User: The target is a putative DNA polymerase domain protein.

Target sequence: MLFLPYDFETTGLTVHPKAPLGMQPRPIEFAGLLTDGKEILETFEFIINPEIVIEEIITKITGLTNEDLECNPPFINFVPQLKEIFKKTDATIAHNHAFDKNILDYALQREGLTLGDVNFPEINICTVEQTLPIFGRRVKLQELYELYFGKYEQKHRALDDVILLHKVCQQIGVYDIWSK

Starting minibinder: MTREELAEAFNREHGGSMSGEAREIVRSLQRYYVSGEAVSNEAIRQAVWDDLMALREVDPELFPKYVRFALAMAQA

Predicted complex (target, then binder):
């Protein structure tokens, strides 16, 4: 069974689902890794031109400037790569998976596409939902990582977050549970 | 396996190596998980968090093993 821990950096947080599509945030970075739960088989990382000017607070959070984003292709140019990534994937994993799935879905809708058009897997694993009944509260990804590995200096790169997510999944047994 | 059977198996595997303090914490945690009510009640949710953090302090080697067991039990 092949898993894809992944993460989007975005222009903001999602708003009410009935709000106009143009009010929803846009992806600016994608990172993912393909794994059988033991080995990292591939890593994926692309910076996405949102085709809008981002606010300074987003640059502070992500380290990505408007200049960085403008030098990269828009979302539609990455759709073929996403199709190939998801085609190889049996299950997606994200920390608060509904957010990342919504970001992808809104980006696809802006192009007249659906999740089905990019082979988005039917098995979606949310590590927030997996850990909530265990810890009794929502736990941030960095908090989870630090419970196992000690203090970690946040690097604010999407691929670094995906690697943290992978290591947490190995520690808490997500891959073992879902591979059965 | 039922949640209760998983809890008994965990206790059988690890019980000989637990301190008295760790054993009491695990017993308290297992009551919440076996009932399935940990997430439905805020007082119970806080008690679960406090007990897990106490377990991590008292027996740092058992803590990751307990969390893996708790994930398996949540899926049962």
């Amino acid at each position: 069974m092949l898993f894809l821990p992944y993460d989007f950096e975005t222009t903001g947080l999602t708003v009410h689902p009935k709000a106009p599509l143009g009010m929803q945030p846009r992806p600016i970075e994608f990172a993912g890794l393909l794994t059988d739960g033991k080995e990292i088989l591939e890593t994926f990382e692309f910076i996405i031109n949102p085709e809008i000017v981002i606010e300074e607070i987003i640059t502070k959070i992500t380290g990505l400037t408007n200049e960085d984003l403008e030098c990269n292709p828009p979302f539609i140019n990455f759709v073929p790569q996403l199709k190939e990534i998801f085609k190889k994937t049996d299950a997606t994993i994200a920390h608060n998976h509904a957010f990342d799935k919504n970001i992808l879905d809104y980006a696809l809708q802006r192009e007249g596409l659906t999740l089905g058009d990019v082979n988005f897997p039917e098995i979606n694993i949310c590590t927030v939902e997996q850990t909530l009944p265990i810890f009794g509260r929502r736990v941030k990804l960095q908090e989870l990582y630090e419970l196992y590995f000690g203090k970690y200096e946040q690097k604010h790169r999407a691929l670094d977050d995906v690697i943290l997510l992978h290591k947490v999944c190995q520690q808490i047994g997500v891959y073992d549970i879902w591979s059965k | 396996m039922t949640r209760e059977e998983l809890a008994e198996a965990f206790n059988r595997e690890h019980g000989g190596s637990m301190s008295g303090e760790a054993r009491e914490i695990v017993r308290s945690l297992q009551r919440y998980y076996v009932s399935g009510e940990a997430v439905s009640n805020e007082a119970i949710r806080q008690a679960v968090w406090d007990d897990l953090m106490a377990l991590r302090e008292v027996d740092p080697e058992l803590f990751p093993k307990y969390v893996r067991f708790a994930l398996a039990m949540a899926q049962a």

All structures and effects on binding here come from computational prediction, not laboratory measurement. What does the binder replacement Pro64→Phe do in the first round?

Expert: It is expected to reduce affinity. Pro64, in binder helix 4, rests against target Tyr148. Phenylalanine keeps that contact, and binder Val67 now reaches the same tyrosine, so the contacts do not explain the decline. The starting design remains the running best.

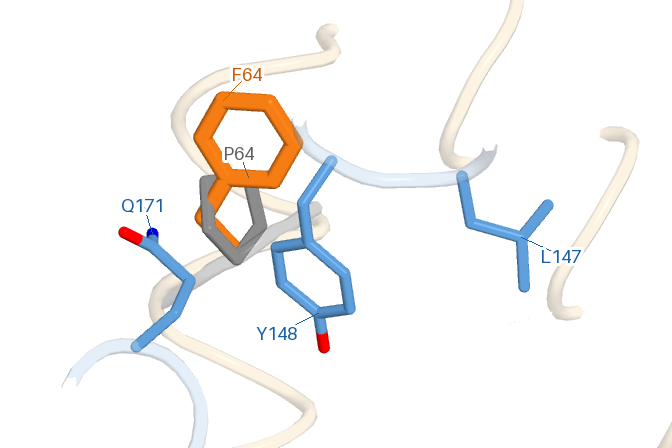
Pro64→Phe beside target Leu147, Tyr148 and Gln171, with the old side chain gray, the new one orange and target residues blue. Here and below, any dashes link polar atoms that lie close in one sampled model; the discussion ignores those that don't recur across predictions.

User: What about Trp49→Tyr, in helix 3?

Expert: It is predicted to be tolerated. Either ring lies against target Phe135 and Arg137, and tyrosine adds a hydrogen bond to that arginine. Target Phe135 gains binder Met53 as a neighbor but loses Val67. The shared aromatic packing may be what matters. With no clear gain, Trp49 stays.

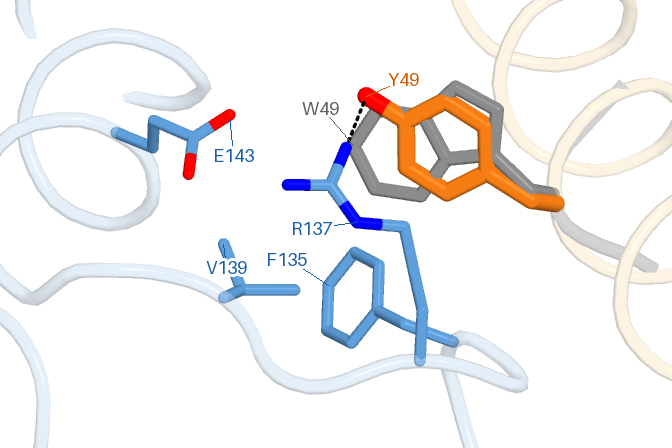
Trp49→Tyr with target Phe135, Arg137, Val139 and Glu143.

User: And Met53→Arg, one turn along?

Expert: This is predicted to be severely damaging. Met53 touches target Leu147, whereas the arginine variant has no reliably placed complex to inspect. A charged group plausibly suits this hydrophobic spot less well than flexible, nonpolar methionine, which is retained.

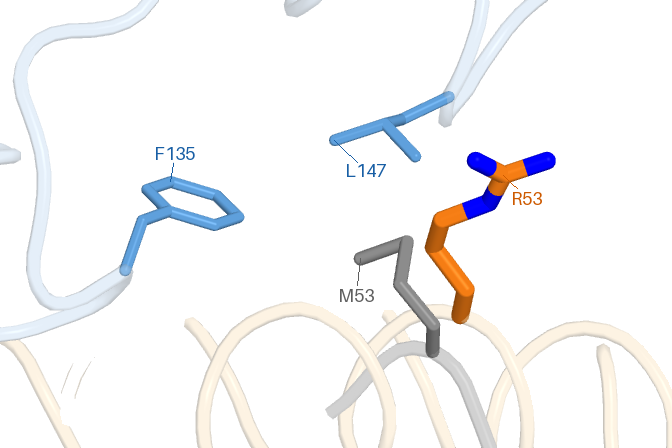
Met53→Arg near target Phe135 and Leu147.

User: How does Met53→Glu + Pro64→Ser fare?

Expert: The pair is inferior by the score and is dropped. Glu53 still meets target Leu147, but Ser64 only grazes target Tyr148 and Gln171. Binder Arg45 and Trp49 gain contacts, while Tyr33 loses its hold on target Ile134, and Val39 parts from target Leu132. Polar side chains may be poor substitutes on this nonpolar surface, though neither replacement can be blamed alone.

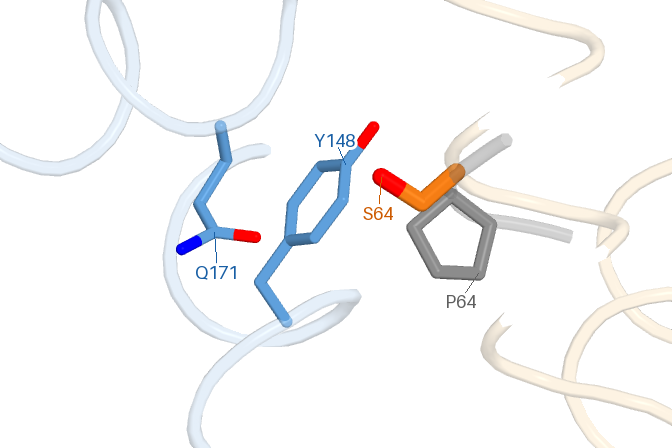
Pro64→Ser with target Tyr148 and Gln171.

User: What happens with Tyr33→His, in helix 2?

Expert: It is expected to enhance affinity greatly. Tyrosine sits against target Ile134 and hydrogen-bonds to its backbone. Histidine does both and also bonds to the backbone of target Pro133. Its compact ring probably positions its nitrogens well for this stretch of main chain. His33 enters the running best.

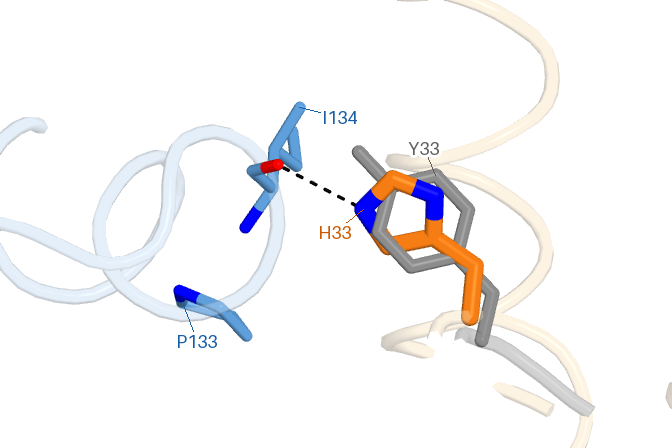
Tyr33→His beside target Pro133 and Ile134.

User: Next is Leu52→Val + Met53→Phe + Leu71→Lys.

Expert: By the score it is far inferior, so none is kept. No dependable binding arrangement emerges. Previously, Leu52 touched target Ile134 and Phe135, Met53 touched target Leu147, and Leu71, in helix 4, nestled among target Gln130, Ile134, Gly173, Val174 and Ile177. A lysine charge in that largely nonpolar site could be costly, but so could the altered shapes in helix 3.

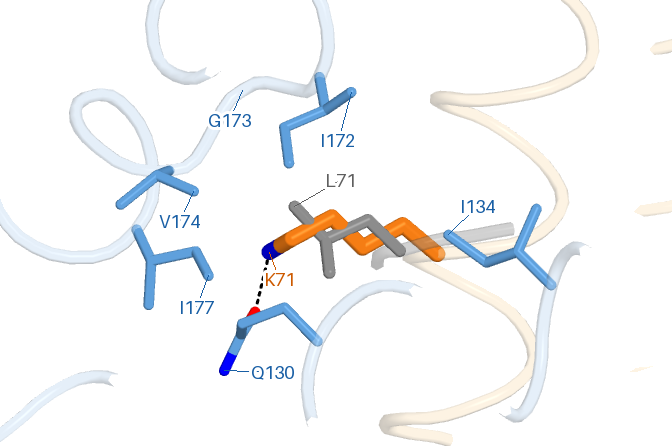
Leu71→Lys among target Gln130, Ile134, Ile172, Gly173, Val174 and Ile177.

User: What does Arg45→Lys do?

Expert: Predicted affinity is essentially unchanged. Both long, positive side chains reach from helix 3 to Gly136 in a target loop, suggesting that arginine's particular tip is dispensable. A hydrogen bond from binder Gln75 to target Gln130 disappears without evident cost. The running best keeps Arg45.

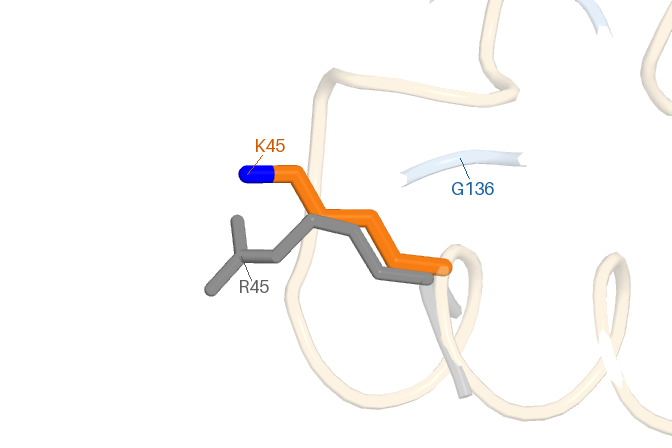
Arg45→Lys next to target Gly136.

User: And His33→Asn + Met53→Gln + Ala70→Val?

Expert: Together they are expected to reduce affinity sharply, and they are discarded. The modelled complex is too uncertain to supply new contacts. The round removes the histidine that bonds to the target backbone, puts a polar amide by target Leu147, and enlarges Ala70, which sits in helix 4 against target Ile134. Any of these might contribute.

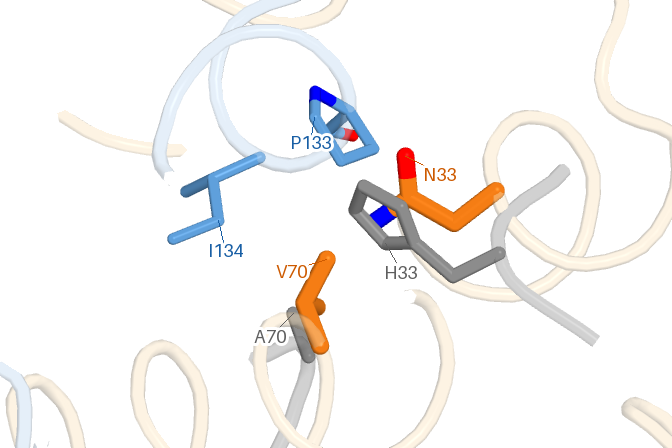
His33→Asn + Ala70→Val around target Pro133 and Ile134.

User: How about Leu52→Met + Gln75→Met?

Expert: This pair is predicted to be advantageous, and both join the running best. Met52 keeps target Phe135 but releases Ile134. Met75, at the end of helix 4, gives up glutamine's hydrogen bond to target Gln130 and touches target Trp178 as well as Ile177. Target Phe135 loses binder Val67 but gains Met53, Phe63 and a backbone-to-backbone hydrogen bond with Trp49. Better hydrophobic coverage is a likely reason, though each replacement's share is unknown.

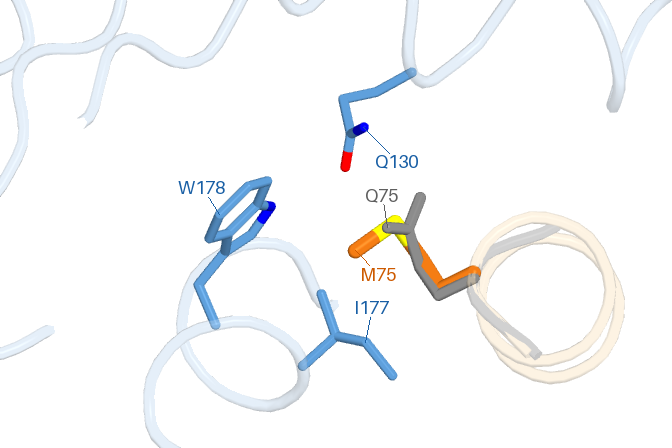
Gln75→Met with target Gln130, Ile177 and Trp178.

User: What comes of Arg56→His?

Expert: The change is predicted to be tolerated. Like arginine, histidine at this helix 3 position leans on target Leu147 and hydrogen-bonds to its backbone, so a full positive charge seems unnecessary. The running best is unchanged.

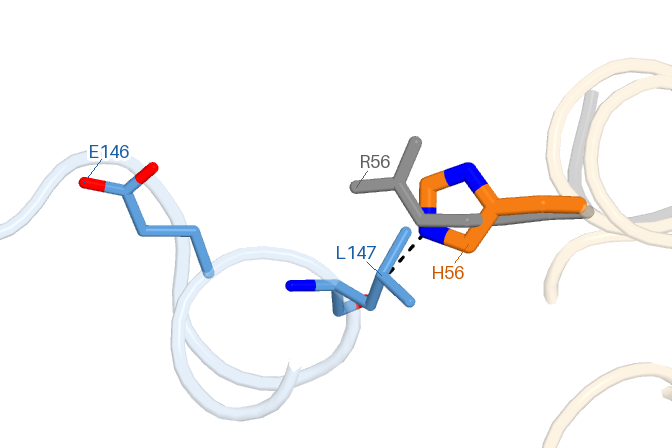
Arg56→His beside target Glu146 and Leu147.

User: And Val48→Ile + Met52→His, both in helix 3?

Expert: They are expected to reduce affinity and are not carried forward. Ile48 keeps target Phe135 but loses Gly136. His52 retains target Phe135 and adds packing and a backbone hydrogen bond with target Ile134. Binder Tyr32, Trp49 and Val67 gain contacts, while Met53 leaves target Phe135. Enclosing a polar ring may cost more than the new contacts return, but the bulkier isoleucine could also be responsible.

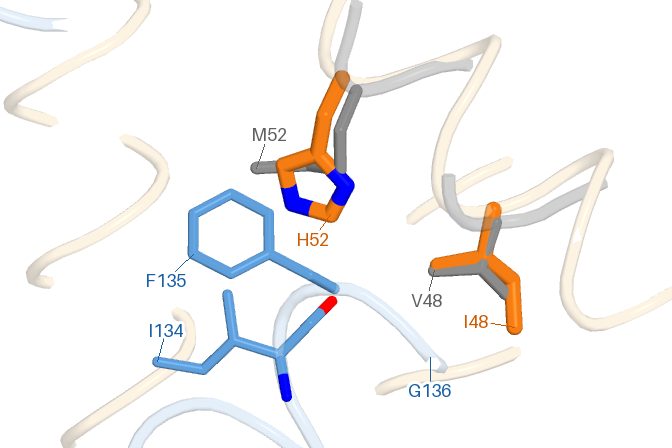
Val48→Ile + Met52→His near target Ile134, Phe135 and Gly136.

User: What about His33→Ile + Val67→Phe + Leu71→Phe?

Expert: The combination is predicted to be highly damaging and is set aside, with no trustworthy placement of the binder. Isoleucine cannot make histidine's side-chain hydrogen bonds. Val67 sat against target Ile134 and Ile172, and Leu71 was already closely surrounded, so larger rings might crowd helix 4. These possibilities cannot be separated.

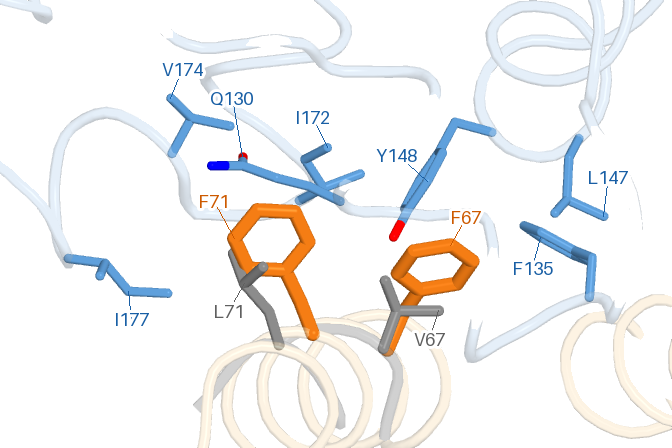
Val67→Phe + Leu71→Phe amid target Gln130, Phe135, Tyr148, Ile172, Val174 and Ile177.

User: How does Ala74→Asn compare?

Expert: It is level with the running best by the score. Asparagine preserves this helix 4 position's contact with target Pro133 and adds a hydrogen bond to the backbone of target Gln130. That bond may merely repay the cost of shedding water. Ala74 stays.

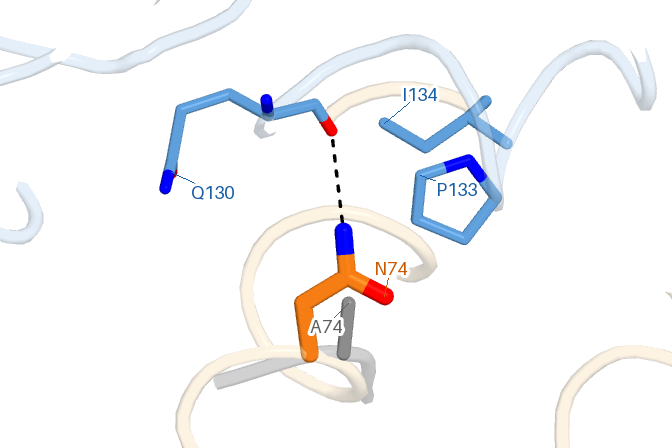
Ala74→Asn with target Gln130, Pro133 and Ile134.

User: Next is Val39→Thr + Arg56→His + Met73→Val.

Expert: This set is superior by the score and becomes the running best. In a binder loop, Val39 only brushed target Pro133 and Gly136. Thr39 settles against target Leu132 and Gly136, and binder Ala38 now meets target Pro133. His56 preserves arginine's contacts, while position 73, in helix 4, makes no lasting target contact before or after. Since Arg56→His alone was neutral, a closer-fitting loop is a reasonable explanation, though Val73 could help indirectly.

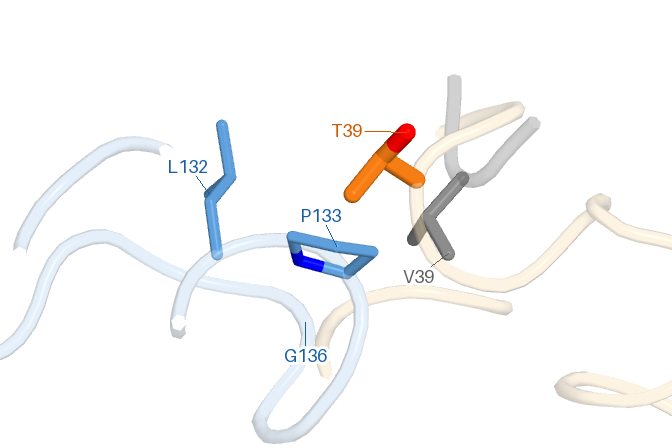
Val39→Thr beside target Leu132, Pro133 and Gly136.

User: And His56→Phe + Ala72→Leu?

Expert: That is predicted to be damaging, so the running best stands. Phe56 still touches target Leu147 but loses the hydrogen bond to its backbone. Leu72, in helix 4, rests on target Ile177, which alanine hardly reached. Binder Phe63 loses target Tyr148, and binder Arg68 loses target Gly173. These losses may outweigh the added packing.

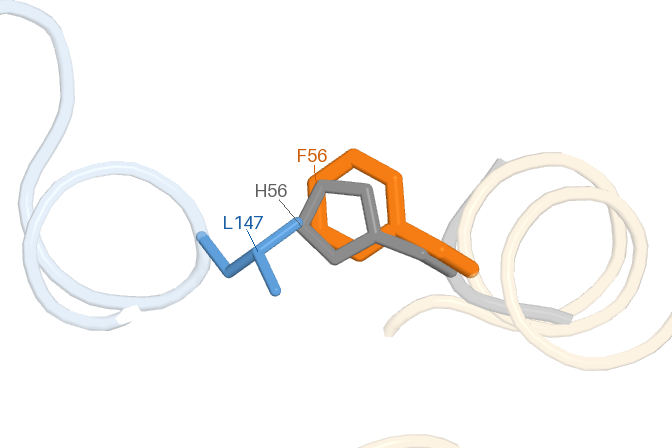
His56→Phe next to target Leu147.

User: Which design is best overall, and what does this target want?

Expert: The best carries Tyr33→His + Val39→Thr + Leu52→Met + Arg56→His + Met73→Val + Gln75→Met. It is far superior to the start by the score, with a confidently predicted interface.

Its sequence: MTREELAEAFNREHGGSMSGEAREIVRSLQRYHVSGEATSNEAIRQAVWDDMMALHEVDPELFPKYVRFALAVAMA

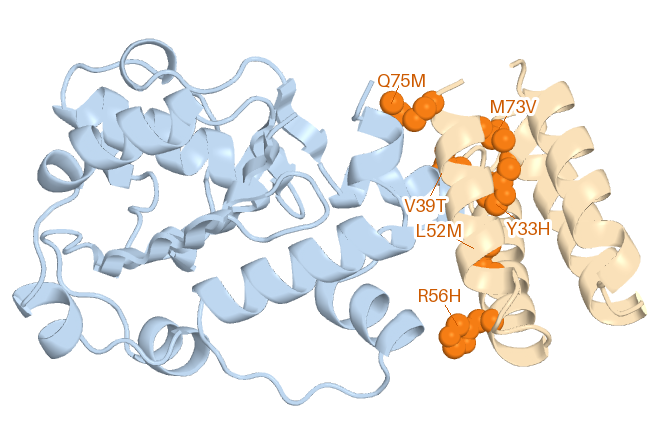
The final complex, with the target pale blue, the binder pale orange and side chains that differ from the start as orange spheres.

The predictions favor a hydrophobic face supported by hydrogen bonds to the target backbone. Binder Val48, Met52, Met53, Phe63 and an aromatic residue at 49 surround target Phe135. Binder Val67, Ala70 and Leu71 cover target Ile134, Pro64 meets target Tyr148, and Met75 reaches target Ile177 and Trp178.

Among polar binder positions, histidine at 33 has the clearest support. Position 56 accepts histidine or arginine, both bonding to the backbone of target Leu147, and 45 accepts arginine or lysine. Threonine at 39, like methionine at 52 and 75, is supported only in combination. Binder Arg68, never varied, bonds to the backbone of target Gln170 and Gln171 and forms a salt bridge with target Asp176.

The predictions argue against arginine at binder position 53 and phenylalanine at 64. More tentatively, because the evidence comes from combined replacements, they disfavor polar residues at 52, 53, 64 and 71, extra bulk at 67, 70 and 71, and side chains unable to hydrogen-bond at 33 and 56.